Interviewer: How does a nanobody grip a site made mostly of β-strands, where exposed backbone lies among small and hydrophobic side chains? The target is a Wzt C-terminal domain-containing protein from a Chloroflexota bacterium.

Target sequence: MRTNFAFLCDAAAQGAEGKISALGIGISQLHAQQVPVQRPQMVLVAQIGFDADEAGTKQLSVRLIDADGGNVIQPVDGQIVFNAPDGALSPVAQVMLEFALVTFPQFGVYSVDLSIDEQSIASLPLEVLPLQPSLA

Starting nanobody sequence: EVQLVESGGGLVQAGGSLRLSCAASGFPAERAKTTWYRQAPGKEREWVAAILPGNILFYADSVKGRFTISRDNSKNTVYLQMNSLKPEDTAVYYCNVEFIDEPFDYYEYWGQGTQVTVSS

The two are predicted to dock like this:
Amino acid sequence: MRTNFAFLCDAAAQGAEGKISALGIGISQLHAQQVPVQRPQMVLVAQIGFDADEAGTKQLSVRLIDADGGNVIQPVDGQIVFNAPDGALSPVAQVMLEFALVTFPQFGVYSVDLSIDEQSIASLPLEVLPLQPSLA
Amino acid sequence: EVQLVESGGGLVQAGGSLRLSCAASGFPAERAKTTWYRQAPGKEREWVAAILPGNILFYADSVKGRFTISRDNSKNTVYLQMNSLKPEDTAVYYCNVEFIDEPFDYYEYWGQGTQVTVSS
């Protein structure tokens, strides 16, 4: 299996025909006056291409980790079913996972890590920075 | 109009099996998050299992290995297969649907519930 794309966004919705609509793609920095700071919503979106012989139920893991490798949220552990329709040449599986009310205890670097059957699918960096006006 | 109809509850002996159904109308179930909750008399409602778009599945620790959630898109229905039932599984089971329609309108629906009773 291979990652076709992965990103964090402000909002996402599952559309028809396997389409995902996403707003605010490209979250990589969060600016706050102080910590701890709570983000109301953030969505992880990924599309994974796979071969038909890789179809089946797989273990899904999402972690949000700080610079020291500590978990920021309770680890997300679930399953994902890879379906390959008959005759599909390029089957895909998709992830759309919402994280609501995430609390960041400190300024610094974080990562959203998605794994499927212990294979790293995405490692998405995120920085929490002080909200400071430019002194230009 | 949106409706959720739970069915498949009943009385079963410990160790038995039941299959609950949450039949949806008015929205496509494959685009929604469907969650089963249960509430026993005198207890708070507890989360049981969920199926998300993209066939992502989650289970509460108390039901892992015994319960299986699934969706049949042709029938617009989500199922909860409950095996190896225990008296502590006795509760009213509810399906909950969270659906985000375009452009990003959020909807939440609850079924009326179906009673599951497991005798010792």

Designer: It has to satisfy backbone hydrogen bonds while covering the nonpolar surface beside them. Here CDR2 pairs with the backbone of target Q79 and V81, while CDR1 and CDR3 lie against the stretch from target A11 to L23. Numbering is sequential along each chain, with no antibody scheme. All structures and binding effects here are computed estimates, and only experiments could confirm them.

Interviewer: Each variant is compared with its parent, the best design so far. What does P53N do in CDR2, where the proline rests against target Q14?

Designer: It is predicted to be damaging. The asparagine keeps that contact and adds a hydrogen bond to Q14, but binder F104 loses touch with target A22. Proline's rigidity may be worth more to the loop than the extra bond.

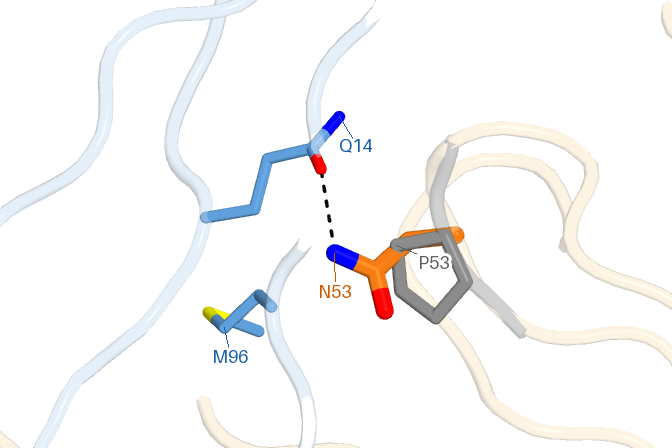
Binder mutation P53N near target Q14 and M96, with the old side chain in gray, the new one in orange and target residues in blue. Throughout, dashed lines are the polar contacts of just the one model drawn; the discussion ignores those that don't recur across predictions.

Interviewer: And G54F? That glycine only grazes target I80, V81 and Q94.

Designer: This mutation is predicted to be advantageous, and the variant becomes the parent. The ring lies against target Q14, G18, I20, Q94 and M96, while binder P53 shifts from Q14 to M96. The phenylalanine probably fills a partly hydrophobic space that glycine leaves empty.

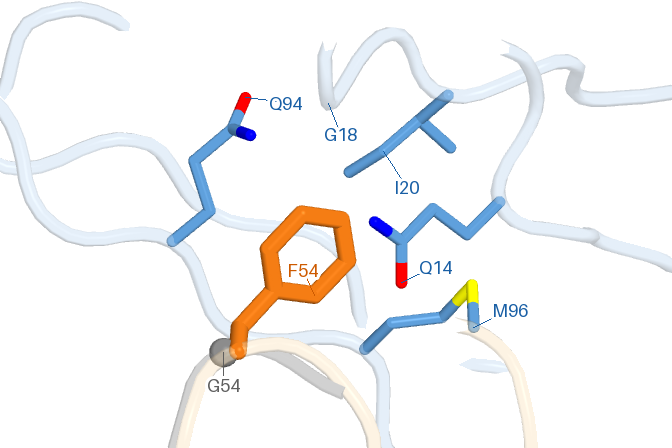
G54F with target Q14, G18, I20, Q94 and M96.

Interviewer: Suppose that ring, lying between target I20 and M96, becomes leucine in F54L.

Designer: The prediction is that this is severely damaging. Leucine reaches target Q14, I20 and Q94 but misses G18 and M96, and binder I56 loses target L60. Hydrophobicity alone seems insufficient without the ring's breadth.

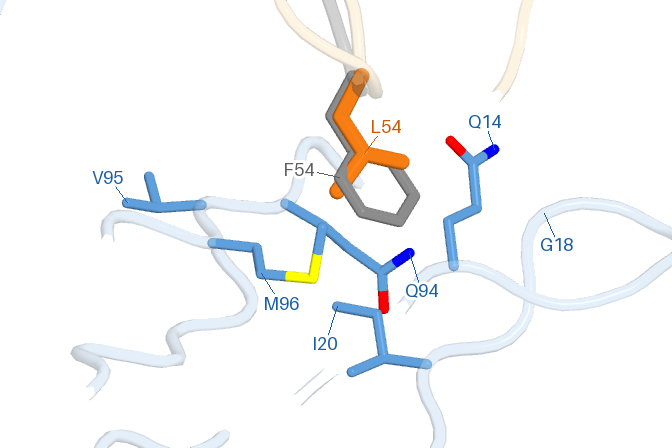
F54L among target Q14, G18, I20, Q94, V95 and M96.

Interviewer: Binder N55 sits against target V81 and shares a backbone hydrogen bond with it. What about N55A?

Designer: That is predicted to be damaging. Alanine preserves both interactions, so the contacts do not explain the loss. Asparagine may better support the shape of the turn.

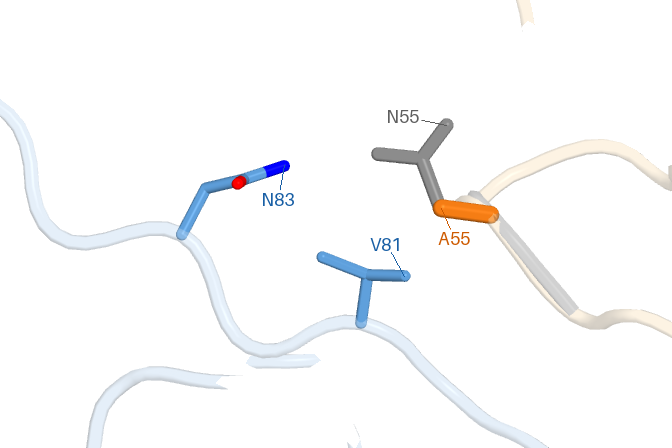
N55A beside target V81 and N83.

Interviewer: How does F54Y fare, adding a hydroxyl to the ring that contacts target Q14, G18, I20, Q94 and M96?

Designer: It comes out as damaging in the prediction. Tyrosine keeps all those neighbors and adds hydrogen bonds to the backbone of target G18 and K19. Those bonds may not repay the cost of stripping water from the hydroxyl.

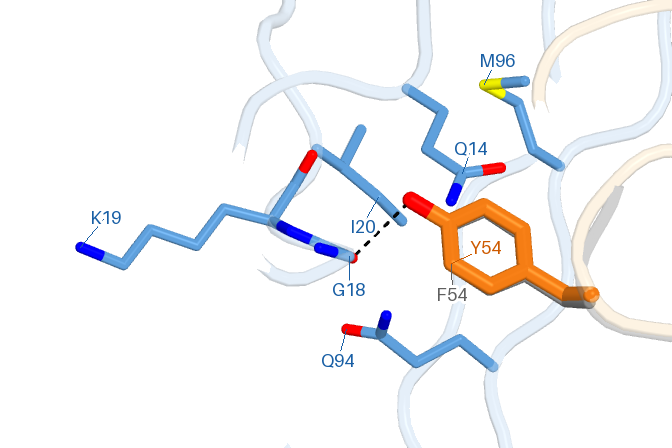
F54Y with target Q14, G18, K19, I20, Q94 and M96.

Interviewer: Further along CDR2, F58 covers target V76, D77, G78 and L97. What happens with F58Y?

Designer: Here the predicted effect is strongly damaging. The ring trades target L97 for L60, and binder I56 loses its own contact with L60. Accommodating the hydroxyl likely disturbs a hydrophobic cluster that the two binder residues share.

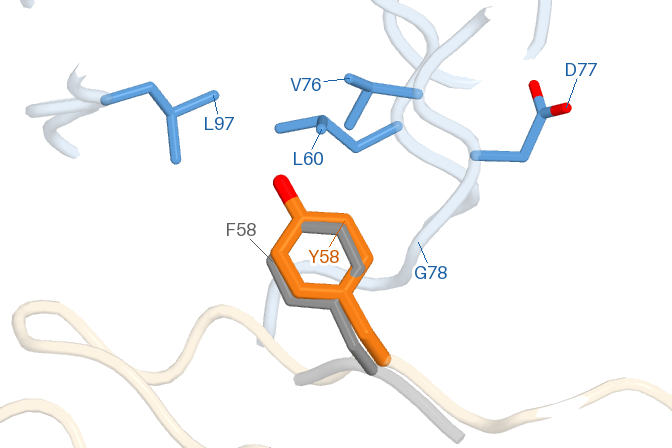
F58Y with target L60, V76, D77, G78 and L97.

Interviewer: In CDR3, I100 touches target A13. What does I100T change?

Designer: It is predicted to be tolerated, with essentially no change, so the parent stays. Threonine still touches A13, which suggests that a smaller branched side chain is enough for this modest contact.

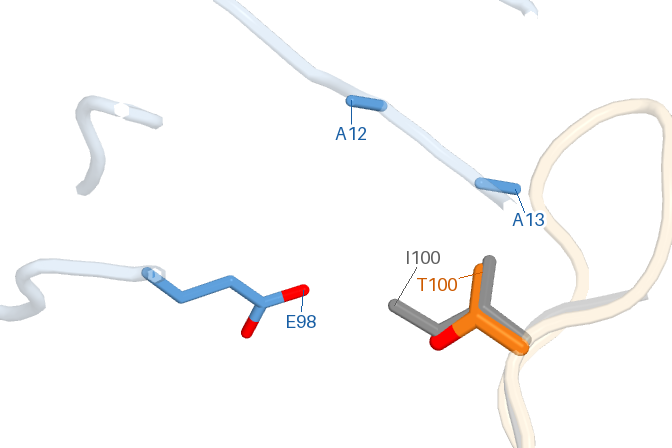
I100T near target A12, A13 and E98.

Interviewer: What if F58V replaces the ring spanning target V76 to G78 and L97?

Designer: Valine is predicted to be very damaging. It only brushes target D77 and G78, and binder I56 loses target L97. Taken with the tyrosine result, this points to a patch that needs both reach and a nonpolar tip.

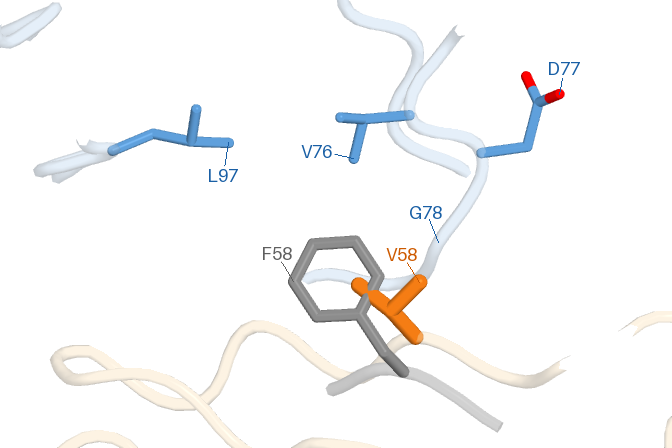
F58V with target V76, D77, G78 and L97.

Interviewer: CDR3's F104 lies across target A11 to A13 and S21 to L23. How about F104V?

Designer: The mutation is predicted to be damaging. Only a faint contact with target L23 survives. These mostly small target residues probably form a shallow surface that a flat ring can cover and valine cannot.

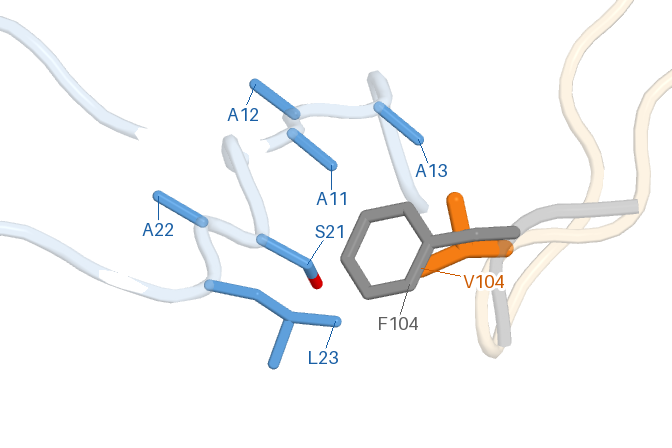
F104V with target A11, A12, A13, S21, A22 and L23.

Interviewer: Take F54T, at the ring that reaches from target G18 across to M96.

Designer: A heavily damaging effect is predicted. Threonine contacts target Q94, V95 and M96, leaving Q14, G18 and I20. Binder P53 moves back to Q14, gaining a backbone hydrogen bond, and binder N55 no longer nestles against target V81. Like leucine, threonine appears too small to bridge both sides of the space.

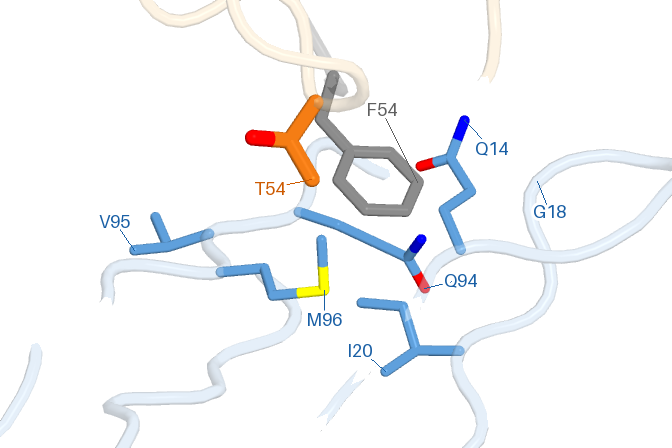
F54T among target Q14, G18, I20, Q94, V95 and M96.

Interviewer: Binder L57 makes a backbone hydrogen bond with target Q79. What follows from L57T?

Designer: It is predicted to be severely damaging. The bond persists and binder F58 even gains target L60, so the contacts offer no clear explanation. Leucine may help hold the nanobody's own loop in place.

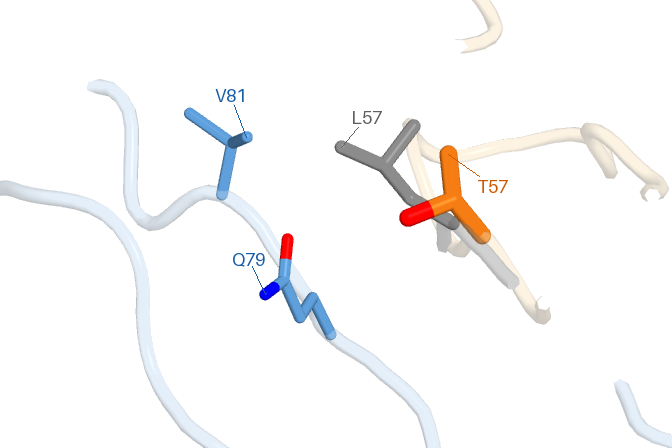
L57T beside target Q79 and V81.

Interviewer: And N55G, removing the side chain that rests on target V81?

Designer: Glycine is predicted to be highly damaging, more so than alanine. The backbone bond remains, but the packing against V81 disappears, and binder I56 loses target L60. Added flexibility may compound the loss of asparagine.

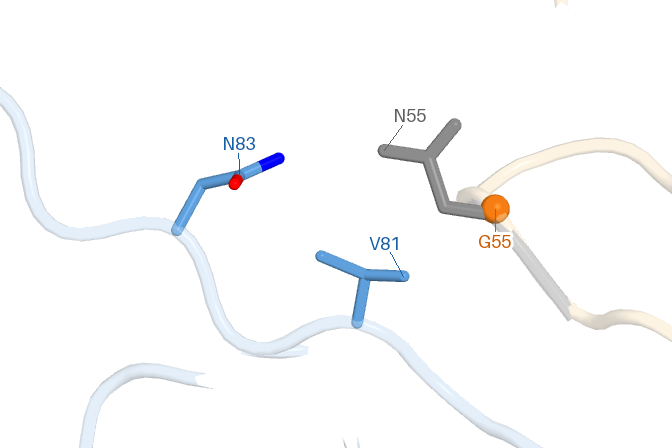
N55G beside target V81 and N83.

Interviewer: In CDR1, R31 lies along target Q14 and G15 and hydrogen-bonds to the Q14 backbone. What does R31Y do?

Designer: The prediction finds it advantageous, and it joins F54 in the new parent. Tyrosine keeps both neighbors and bonds to the backbone of G15 instead. A stiffer side chain may settle more readily on this exposed backbone.

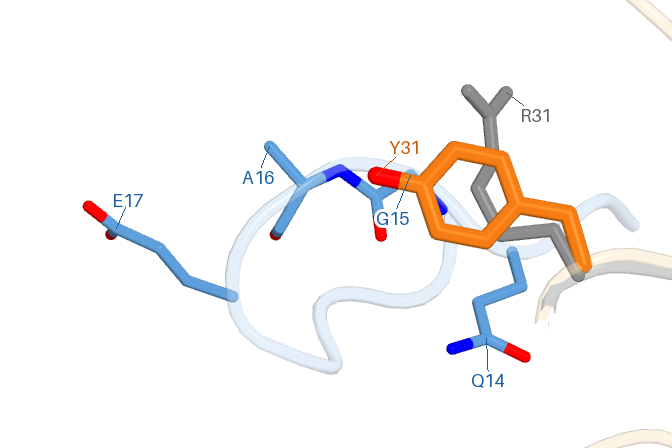
R31Y near target Q14, G15, A16 and E17.

Interviewer: P103 in CDR3 has no lasting contact with the target. What is the effect of P103D?

Designer: It is predicted to be advantageous and is carried forward. The aspartate makes no lasting contact either, but neighboring binder E102 now rests against target G15. The benefit is probably indirect, perhaps because losing proline lets the loop adjust.

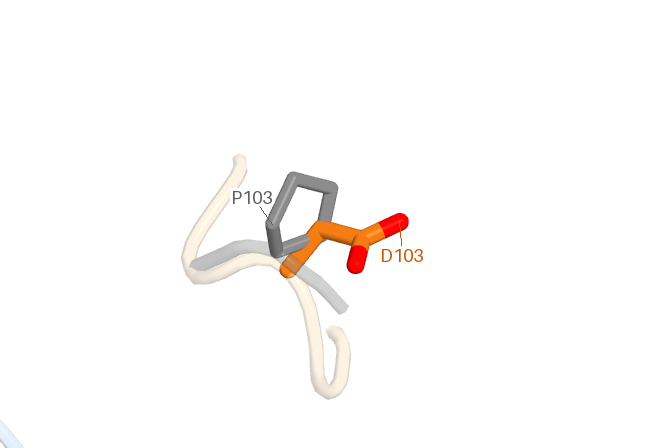
P103D, with no target residue close enough to be drawn.

Interviewer: In this parent, P53 leans on target M96. What about P53D?

Designer: Aspartate there is predicted to be damaging. It keeps M96 and hydrogen-bonds to target Q14, while binder E30 gains a backbone bond to Q14 and binder L57 gains packing on target Q79. However, binder Y31 loses a bond that it makes in this parent to the backbone of target A16. As with asparagine, new polar contacts seem not to compensate for giving up proline.

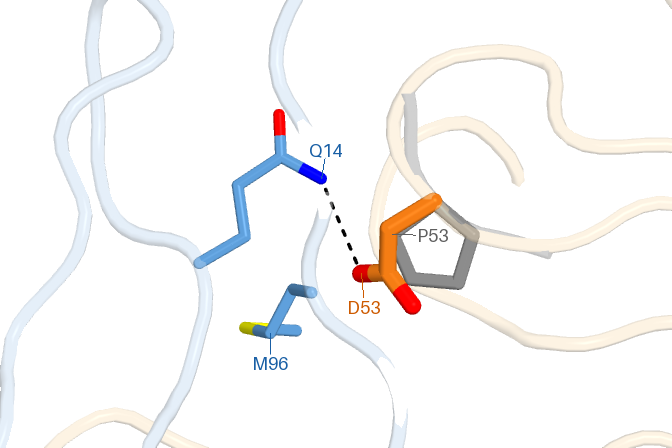
P53D near target Q14 and M96.

Interviewer: Y31 lies on target Q14 and G15 and bonds to the backbone of G15 and A16. What does the reversion Y31R do?

Designer: It is predicted to be tolerated, with no clear change, and the parent keeps tyrosine. Arginine retains the packing without those hydrogen bonds. Tyrosine's earlier advantage is therefore uncertain, or may depend on the background, which now includes D103.

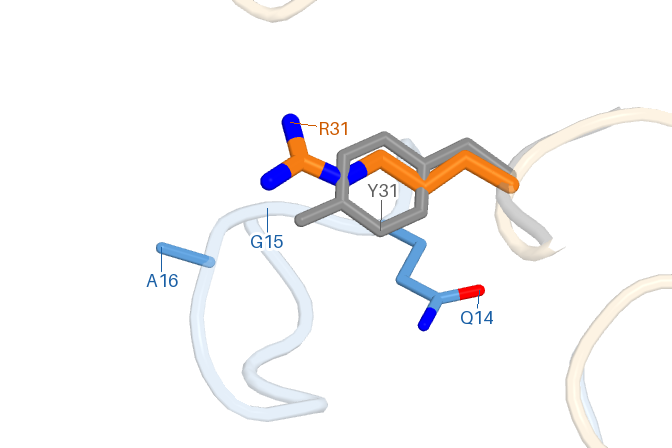
Y31R near target Q14, G15 and A16.

Interviewer: Which design is best overall?

Designer: The one carrying R31Y, G54F and P103D. It is predicted to bind far better than the starting nanobody, and its interface is modelled with confidence.

Final nanobody sequence: EVQLVESGGGLVQAGGSLRLSCAASGFPAEYAKTTWYRQAPGKEREWVAAILPFNILFYADSVKGRFTISRDNSKNTVYLQMNSLKPEDTAVYYCNVEFIDEDFDYYEYWGQGTQVTVSS

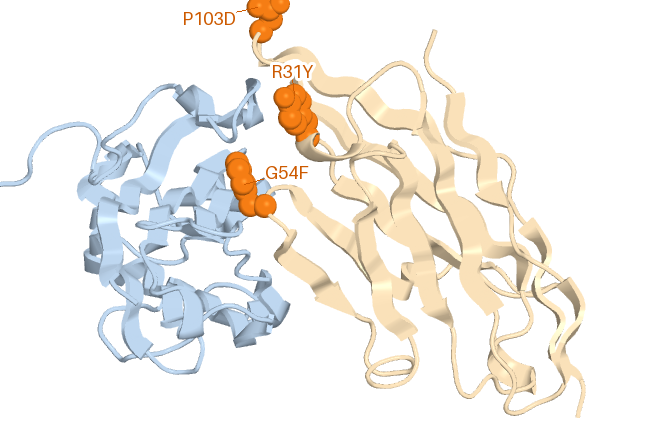
The whole final complex, with the target in pale blue, the binder in pale orange and side chains that differ from the start as orange spheres.

Interviewer: What does this target want from a binder?

Designer: The predictions favor an interface carried mainly by CDR2. They prefer phenylalanine at binder position 54, between target I20 and M96, and at 58, over target V76 to G78 and L97. Binder N55 and L57 pair with the target's backbone, yet their side chains matter too, and P53 is preferred over asparagine or aspartate. Binder I56 sits in the hydrophobic cluster with target L60 and L97, though no variant tests it.

In CDR3, the predictions favor a broad ring at 104 and aspartate over proline at 103. Position 100 accepts isoleucine or threonine, and in the final background CDR1 position 31 accepts tyrosine or arginine. They argue against shrinking the three phenylalanines, adding a hydroxyl at 54 or 58, or assuming that an extra hydrogen bond makes a better design.